The target is thioredoxin from Eimeriidae: MPSQLVKSAQEYDAATQEGTVVVTFFATWNGPSRQIKPFVEEQSNKKEYANFKFVQVDADECPELTEREDVSSMPTLKIYKNGKCIQNLAGANVNTVSECLKKLIQAN

The starting binder is a nanobody, numbered sequentially along its chain: QVQLQESGGGLVQPGGSLRLSCAASGDISSIEAMGWYRQSPGKQRELVATIASDGSTRHVYSVKGRFTISRENAKNAWYLQMNSLKPEDTGVYYCHAWLRGFRRSWGQGTQVTVSS

Here is the predicted structure of the unmutated complex.
């Protein structure tokens, strides 16, 4: 499933209320963000992750939301399950994201 | 810690020009990206433009071709050149910095009013 780009805190709260939600905070000027963003989009289209909702937040477009969520590194990956943040990967990279997603499937 | 100080706001007629300045002081080497934001009456603060440390820029569609963000390294200053101003550009303009450790600094804002 294509990822959803949220543009406000209200959209973020609505997007993360239910199910398993994978959120990526990114900044377009940030080198590691430029690497992780296409990787996460590729993962979002895999059939093994079809039940996961993928959400992206542009830190420049949502500075107040990024501050509210205590994002202190770019990129940051957050995992929500039924409205609760169960994982926070500051400074996420391809390896840590891949391992996180595999564990989420196994923890069924 | 970084302090940001905006200047250059004011009252201008439609079609006019203004140049906003943002002077940075403190730990300048910690600045990784700068931006200008604005808040129009009754609206949320919105992005206007950004400039990354490599000099690459981004302008939102509504200001593209009219506004230009730039940087003067020798003065630790950033600018927003605003041309062809419209009444809908009215608002408080804020300078914003992303710092190392992904902390943020905001200026206090400068008022821009475009009216006849």
């Amino acid at each position: 499933m294509p990822s959803q780009l949220v543009k406000s805190a209200q959209e973020y709260d609505a997007a993360t209320q239910e199910g398993t939600v994978v959120v990526t905070f990114f900044a377009t000027w940030n080198g590691p963000s430029r690497q992780i963003k296409p990787f996460v989009e590729e993962q979002s289209n895999k059939k093994e992750y079809a039940n996961f909702k993928f959400v992206q937040v542009d830190a420049d477009e949502c500075p107040e939301l990024t501050e509210r969520e205590d994002v202190s590194s770019m990129p940051t990956l957050k995992i929500y399950k039924n409205g609760k943040c169960i994982q926070n990967l500051a400074g996420a990279n391809v390896n840590t994201v891949s391992e996180c997603l595999k564990k989420l499937i196994q923890a069924n | 810690q970084v302090q940001l100080q905006e200047s250059g706001g004011g009252l201008v007629q439609p079609g006019g020009s203004l140049r906003l300045s943002c002077a940075a002081s403190g730990d300048i080497s910690s600045i990784e990206a700068m931006g200008w934001y604005r808040q129009s009456p009754g609206k949320q603060r919105e992005l206007v433009a950004t400039i990354a440390s490599d000099g690459s820029t981004r302008h939102v569609y509504s200001v593209k071709g009219r506004f230009t963000i730039s940087r003067e390294n020798a003065k630790n200053a950033w600018y927003l050149q605003m041309n062809s101003l419209k009444p809908e550009d009215t608002g408080v303009y804020y300078c914003h910095a992303w710092l190392r450790g992904f902390r943020r600094s905001w200026g206090q804002g400068t008022q821009v009013t475009v009216s006849s």

The site on the target combines an aromatic ring at Trp29, an acidic patch of Asp58, Asp60 and Glu61, a helix bearing Pro63, Glu64, Thr66 and Glu67, and a loop through Ser72, Ser73 and Met74. All structures and binding effects here are predictions from computer-built interfaces, not measurements. Each mutant is made from, and compared with, the best design so far.

What happens when the binder changes Ala52 to Leu and Trp98 to Tyr? Both original residues touch target Trp29, and Trp98, in CDR3, also meets Ala59 and Thr66 and hydrogen-bonds to Asp60. The modelled interaction gets much weaker. No reliable pose emerges, so either mutation could be responsible.

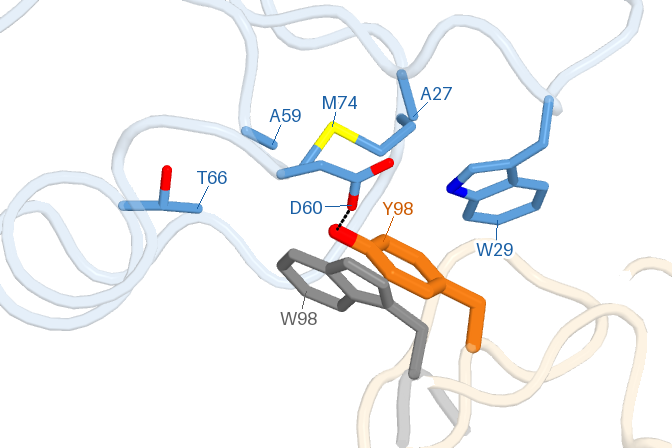
Trp98 to Tyr near target Trp29, Ala59 and Asp60, with the old side chain gray, the new one orange and target residues blue. In every panel, a dashed line is a polar contact in that particular model; only those that persist from model to model count as bonds in the text.

What about Trp98 to Ile with Gly101 to Thr? Trp98 has the contacts just described, while Gly101 only grazes target Ser72. The modelled interaction holds about level, and neither mutation is kept. Ile98 retains only Trp29, and Thr101 adds nothing. Binder Arg104 leaves target Glu67 to hydrogen-bond with the Ala59 backbone, perhaps compensating.

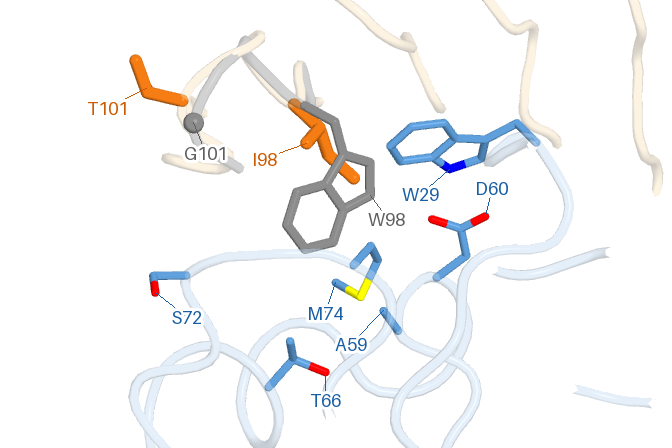
Trp98 to Ile and Gly101 to Thr near target Trp29, Asp60 and Ser72.

How does Ala33 to Trp fare? This small CDR1 residue rests against target Trp29. The result is a far weaker modelled interaction, with no dependable pose. A second indole ring probably cannot fit there.

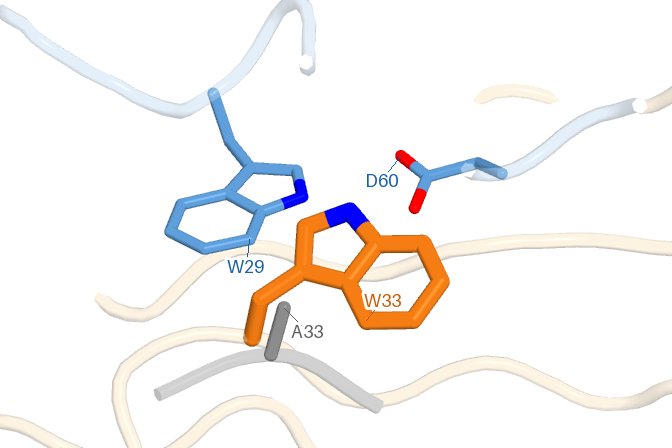
Ala33 to Trp near target Trp29 and Asp60.

What follows from Arg58 to Tyr and Phe102 to Trp? Arg58, in CDR2, forms salt bridges with target Asp58 and Glu61, and Phe102, in CDR3, lies against Trp29, Ser72, Ser73 and Met74. The modelled interaction weakens sharply, and the binder cannot be placed with confidence. Lost charge pairing and added bulk are both plausible causes.

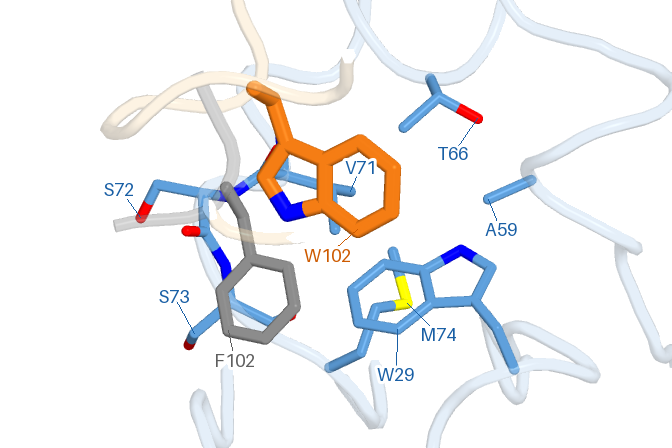
Phe102 to Trp near target Trp29, Ser72, Ser73 and Met74.

And Phe102 to Val alone? The ring bridges target Trp29 and the Ser72 to Met74 loop. The modelled interaction is essentially unchanged, so Phe stays. Val102 reaches only the two serines, while binder Trp98 trades target Thr66 for Met74. The ring appears dispensable, perhaps because its neighbor adjusts.

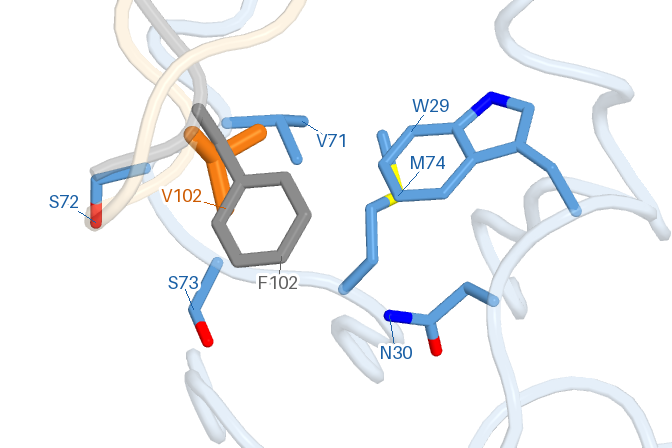
Phe102 to Val near target Trp29, Ser72, Ser73 and Met74.

What comes of pairing Ala52 to Leu with Arg58 to Tyr? These CDR2 residues contact target Trp29 and the acidic patch, respectively. Again the modelled interaction is much weaker, without a credible pose. Crowding at Trp29 or the missing positive charge could explain it.

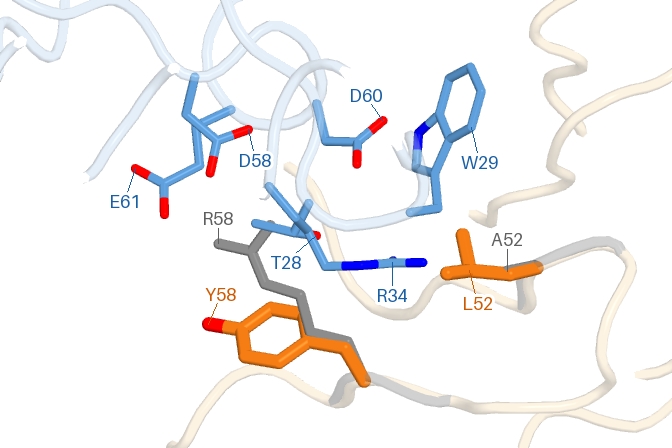
Ala52 to Leu and Arg58 to Tyr, overlaid on the earlier pose, near target Trp29, Asp58 and Glu61.

What do Ala33 to Asn and Arg104 to Leu do? Ala33 touches target Trp29, and Arg104, in CDR3, lies against Glu67 without a salt bridge. The modelled interaction gets stronger, making this the best design so far. Asn33 keeps the Trp29 contact, Leu104 touches both Pro63 and Glu67, and binder Trp98 also reaches Pro63. Fuller coverage of the proline may help, though the two mutations cannot be separated.

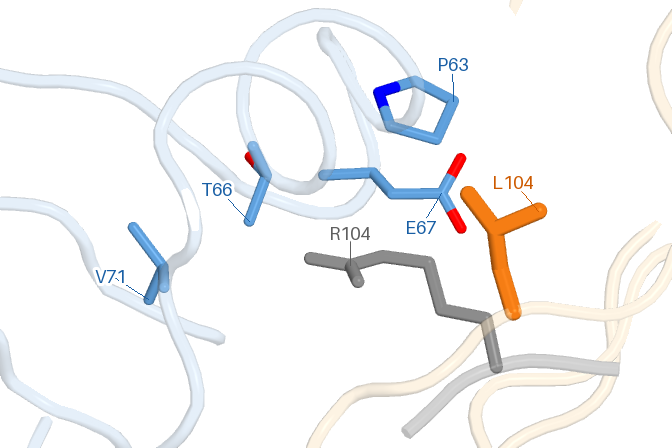
Arg104 to Leu near target Pro63 and Glu67.

How about Glu32 to Tyr and Asn33 to Val? Both CDR1 residues sit against target Trp29. This mutant has a weaker modelled interaction and is set aside. Both replacements still touch Trp29, but binder Thr50 loses target Asp60. A greasier surface evidently does not guarantee a better fit to the ring.

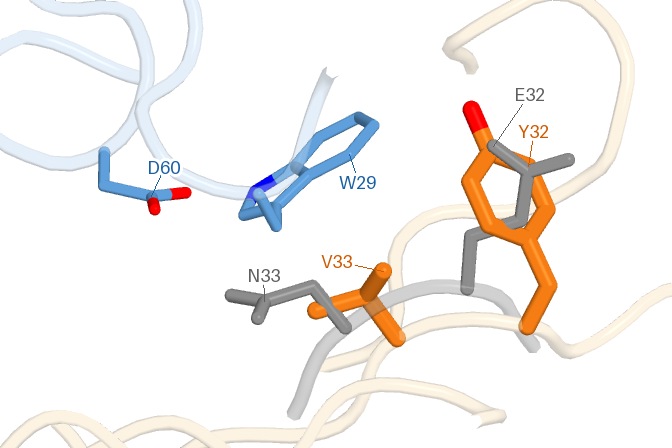
Glu32 to Tyr and Asn33 to Val near target Trp29 and Asp60.

What is the effect of Arg58 to Lys? The arginine now pairs with three target acids: Asp58, Asp60 and Glu61. The modelled interaction gets weaker, so Arg remains. Lys58 reaches only Asp58. The charge is the same, but arginine's broad guanidinium group is probably better at spanning several carboxylates.

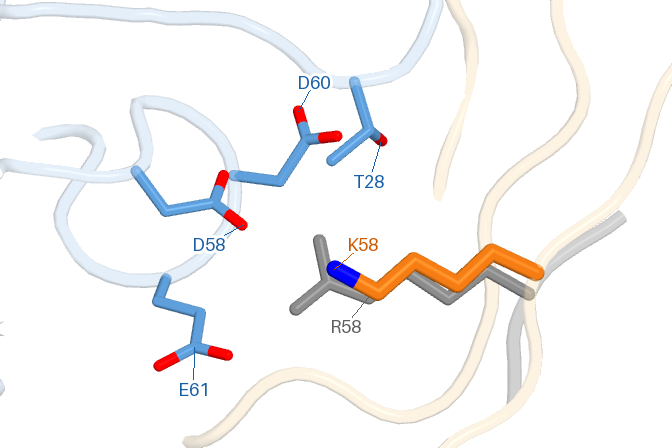
Arg58 to Lys near target Asp58, Asp60 and Glu61.

What does Leu104 to Gln bring? The leucine rests on target Pro63 and Glu67. A stronger modelled interaction results, and Gln is adopted. It gives up Glu67 but stays against Pro63 and hydrogen-bonds to its backbone. That bond likely accounts for the gain, as leucine's side chain cannot make one.

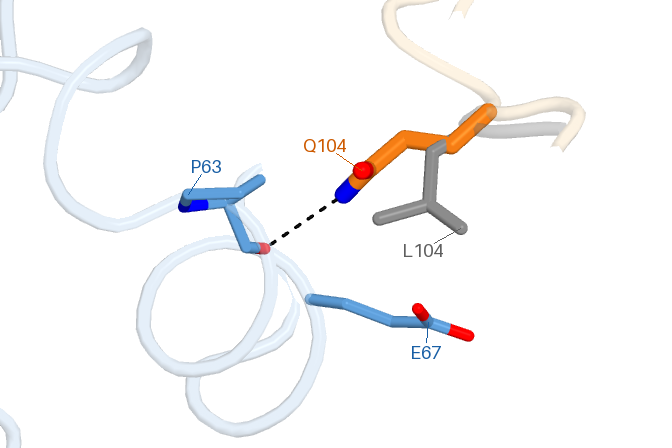
Leu104 to Gln near target Pro63 and Glu67.

What if the mutations are Phe102 to Ala and Gln104 to Tyr? Phe102 covers target Trp29, Ser72, Ser73 and Met74, and Gln104 holds Pro63. The modelled interaction strengthens, and both are carried forward. Ala102 touches only the serines, and Tyr104 lies on Glu67. Elsewhere, binder Asn33 gains a hydrogen bond to target Asp60 and binder Ala52 regains Trp29, although Arg58 lets go of Asp60. The benefit may come from the whole interface resettling.

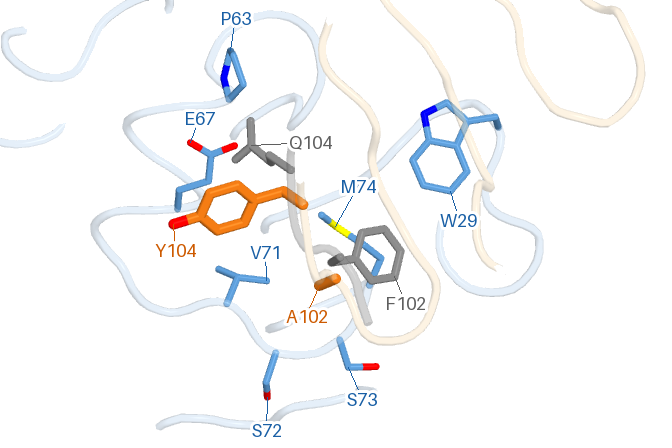
Phe102 to Ala and Gln104 to Tyr near target Trp29, Glu67, Ser72 and Ser73.

Where do Gly101 to Asp and Tyr104 to Leu lead? Gly101 skims target Ser72 and Ser73, while Tyr104 contacts Glu67. The modelled interaction becomes far weaker. Asp101 hardly meets the target, and Leu104 touches Pro63 and Glu67. Binder His96 loses its hydrogen bond to target Glu67, and binder Thr50 and Ala52 lose their contacts. A new acid may suit this acidic site poorly, or the loop may need glycine's flexibility, but the Leu could also contribute.

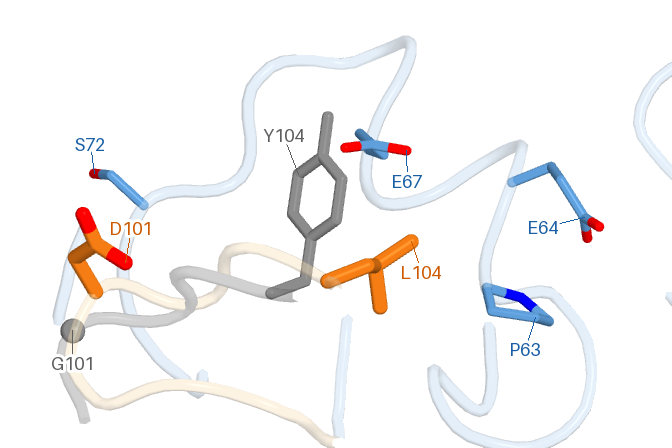
Gly101 to Asp and Tyr104 to Leu near target Pro63, Glu67 and Ser72.

How do Ala102 to Phe and Tyr104 to Asn compare? Ala102 touches the target's two serines, and Tyr104 its Glu67. The modelled interaction comes out weaker. Yet Phe102 adds Ala27, Trp29 and Met74, and Asn104 hydrogen-bonds to Glu67 and the Pro63 backbone. Binder Asn33 loses its bond to target Asp60, so local gains may carry a cost elsewhere.

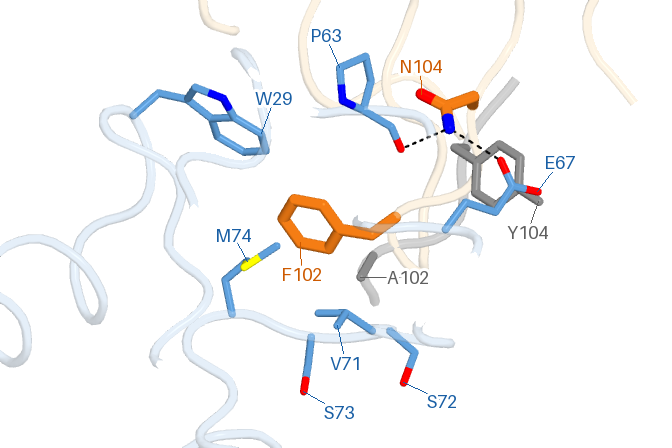
Ala102 to Phe and Tyr104 to Asn near target Trp29, Pro63, Glu67 and Met74.

What about Arg58 to Gln together with Trp98 to Arg? Arg58 pairs with target Asp58 and Glu61. Trp98 by now touches Trp29, Ala59, Pro63, Thr66, Glu67 and Met74, and hydrogen-bonds to Asp60 and the Ala59 backbone. The modelled interaction is greatly weakened, leaving no trustworthy pose. A charge at 98 seemingly cannot make up for removing both the arginine at 58 and the central ring.

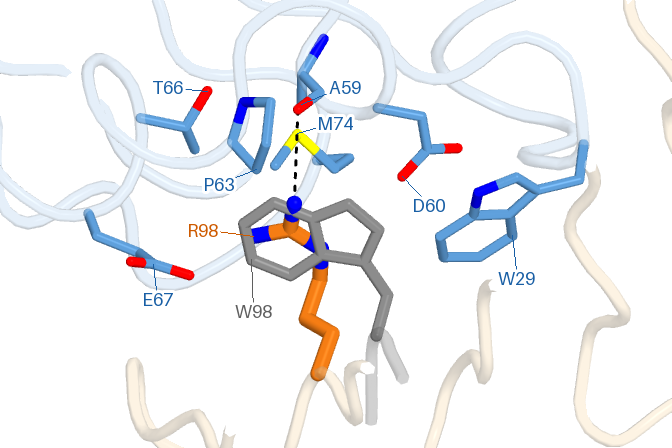
Trp98 to Arg near target Trp29, Asp60, Pro63 and Met74.

What results from Ala102 to Tyr and Tyr104 to Phe? The original residues meet the target's serines and Glu67, respectively. The modelled interaction gets much weaker. Tyr102 adds Trp29 and Met74, and Phe104 keeps Glu67, but binder Trp98 loses Met74 and its bond to the Ala59 backbone. The new ring at 102 may compete with Trp98, though the missing hydroxyl at 104 could matter too.

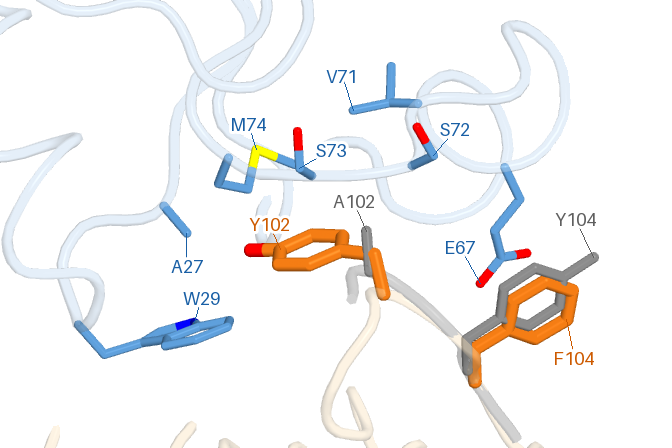
Ala102 to Tyr and Tyr104 to Phe near target Trp29, Glu67 and Met74.

And Arg58 to Tyr with Tyr104 to Phe? Arg58 bridges target Asp58 and Glu61, and Tyr104 rests on Glu67. This gives a far weaker modelled interaction and no convincing pose. Every mutant lacking a positive charge at 58 has behaved this way, which implicates the salt bridges, although each carries a second mutation.

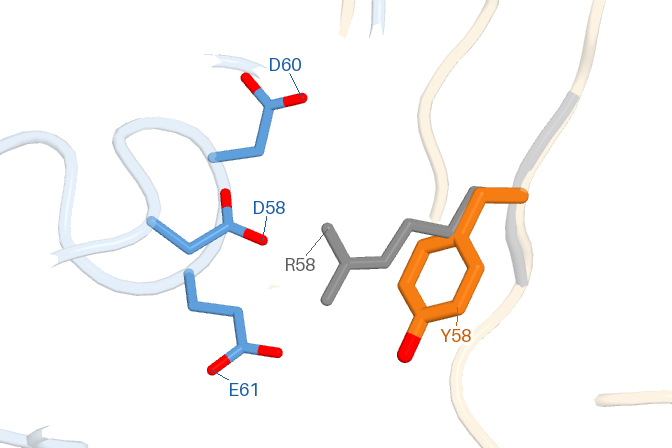
Arg58 to Tyr, overlaid on the earlier pose, near target Asp58, Asp60 and Glu61.

What does Thr50 to Ser do? This CDR2 threonine sits against target Asp60. The modelled interaction barely moves, and Thr is retained. Ser50 only brushes Asp60, while binder Arg58 gains a salt bridge to it. The methyl group seems to contribute little.

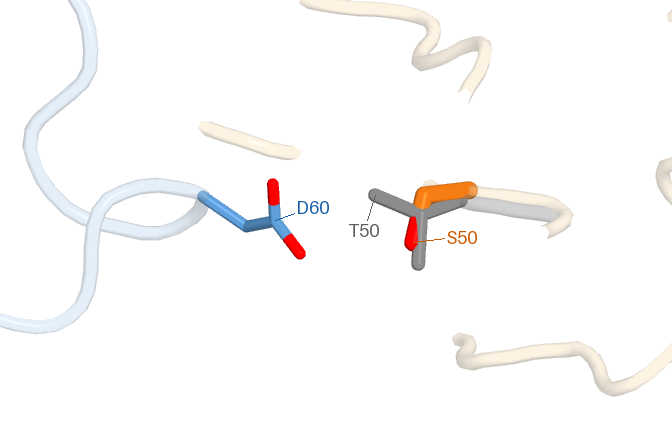
Thr50 to Ser near target Asp60.

What happens with His96 to Met? This CDR3 histidine hydrogen-bonds to target Glu67. The modelled interaction turns much weaker. Met96 merely grazes Pro63, and binder Trp98 loses its bond to the target's Ala59 backbone. Methionine cannot donate a side-chain hydrogen bond, so losing the link to Glu67 probably unsettles the loop.

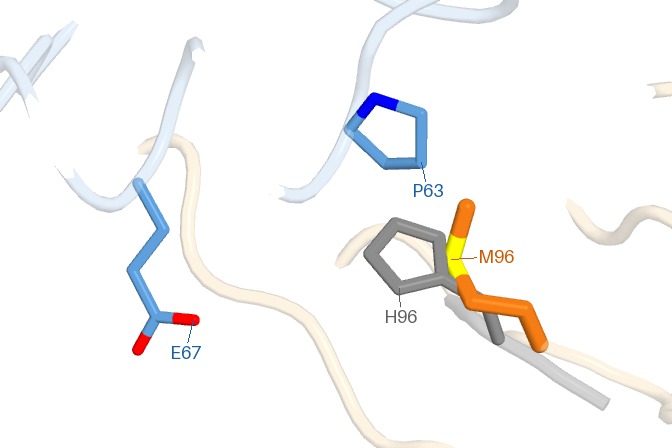
His96 to Met near target Pro63 and Glu67.

The best design overall carries Ala33 to Asn, Phe102 to Ala and Arg104 to Tyr. Its modelled interaction is far stronger than that of the start, and its interface is confidently predicted.

Its sequence is: QVQLQESGGGLVQPGGSLRLSCAASGDISSIENMGWYRQSPGKQRELVATIASDGSTRHVYSVKGRFTISRENAKNAWYLQMNSLKPEDTGVYYCHAWLRGARYSWGQGTQVTVSS

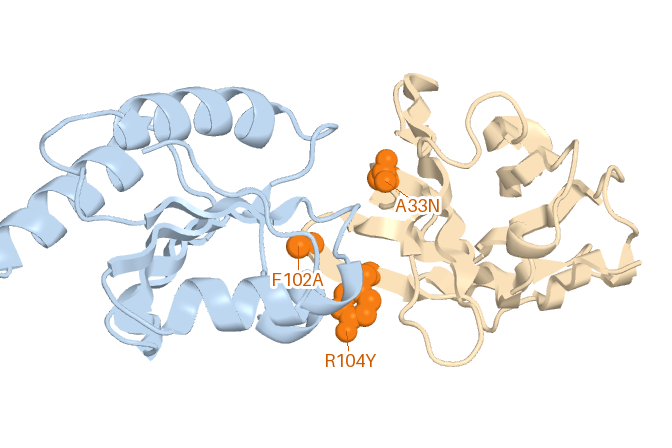
The final complex, with the target pale blue, the binder pale orange and the changed side chains as orange spheres.

For this target, the predictions favor hydrogen-bond donors and positive charge facing the acids: binder Arg58 for Asp58 and Glu61, His96 for Glu67, and a modest polar residue such as Asn33 between Trp29 and Asp60. Binder Trp98 makes the broadest contact, though an early mutant with Ile there held level. Framework residues Tyr37, Arg45, Leu47 and Trp106 support the interface but are untested. In CDR3, a small residue at 102 paired with Tyr104 does best.

The predictions argue against bulk at 33, replacing Arg58 even with Lys, and losing the donor at 96. With less certainty, since these come paired with other mutations, they disfavor Leu at 52, Asp at 101, and a ring at 102 in the final design. Extra contacts at one position matter less than how the whole interface fits.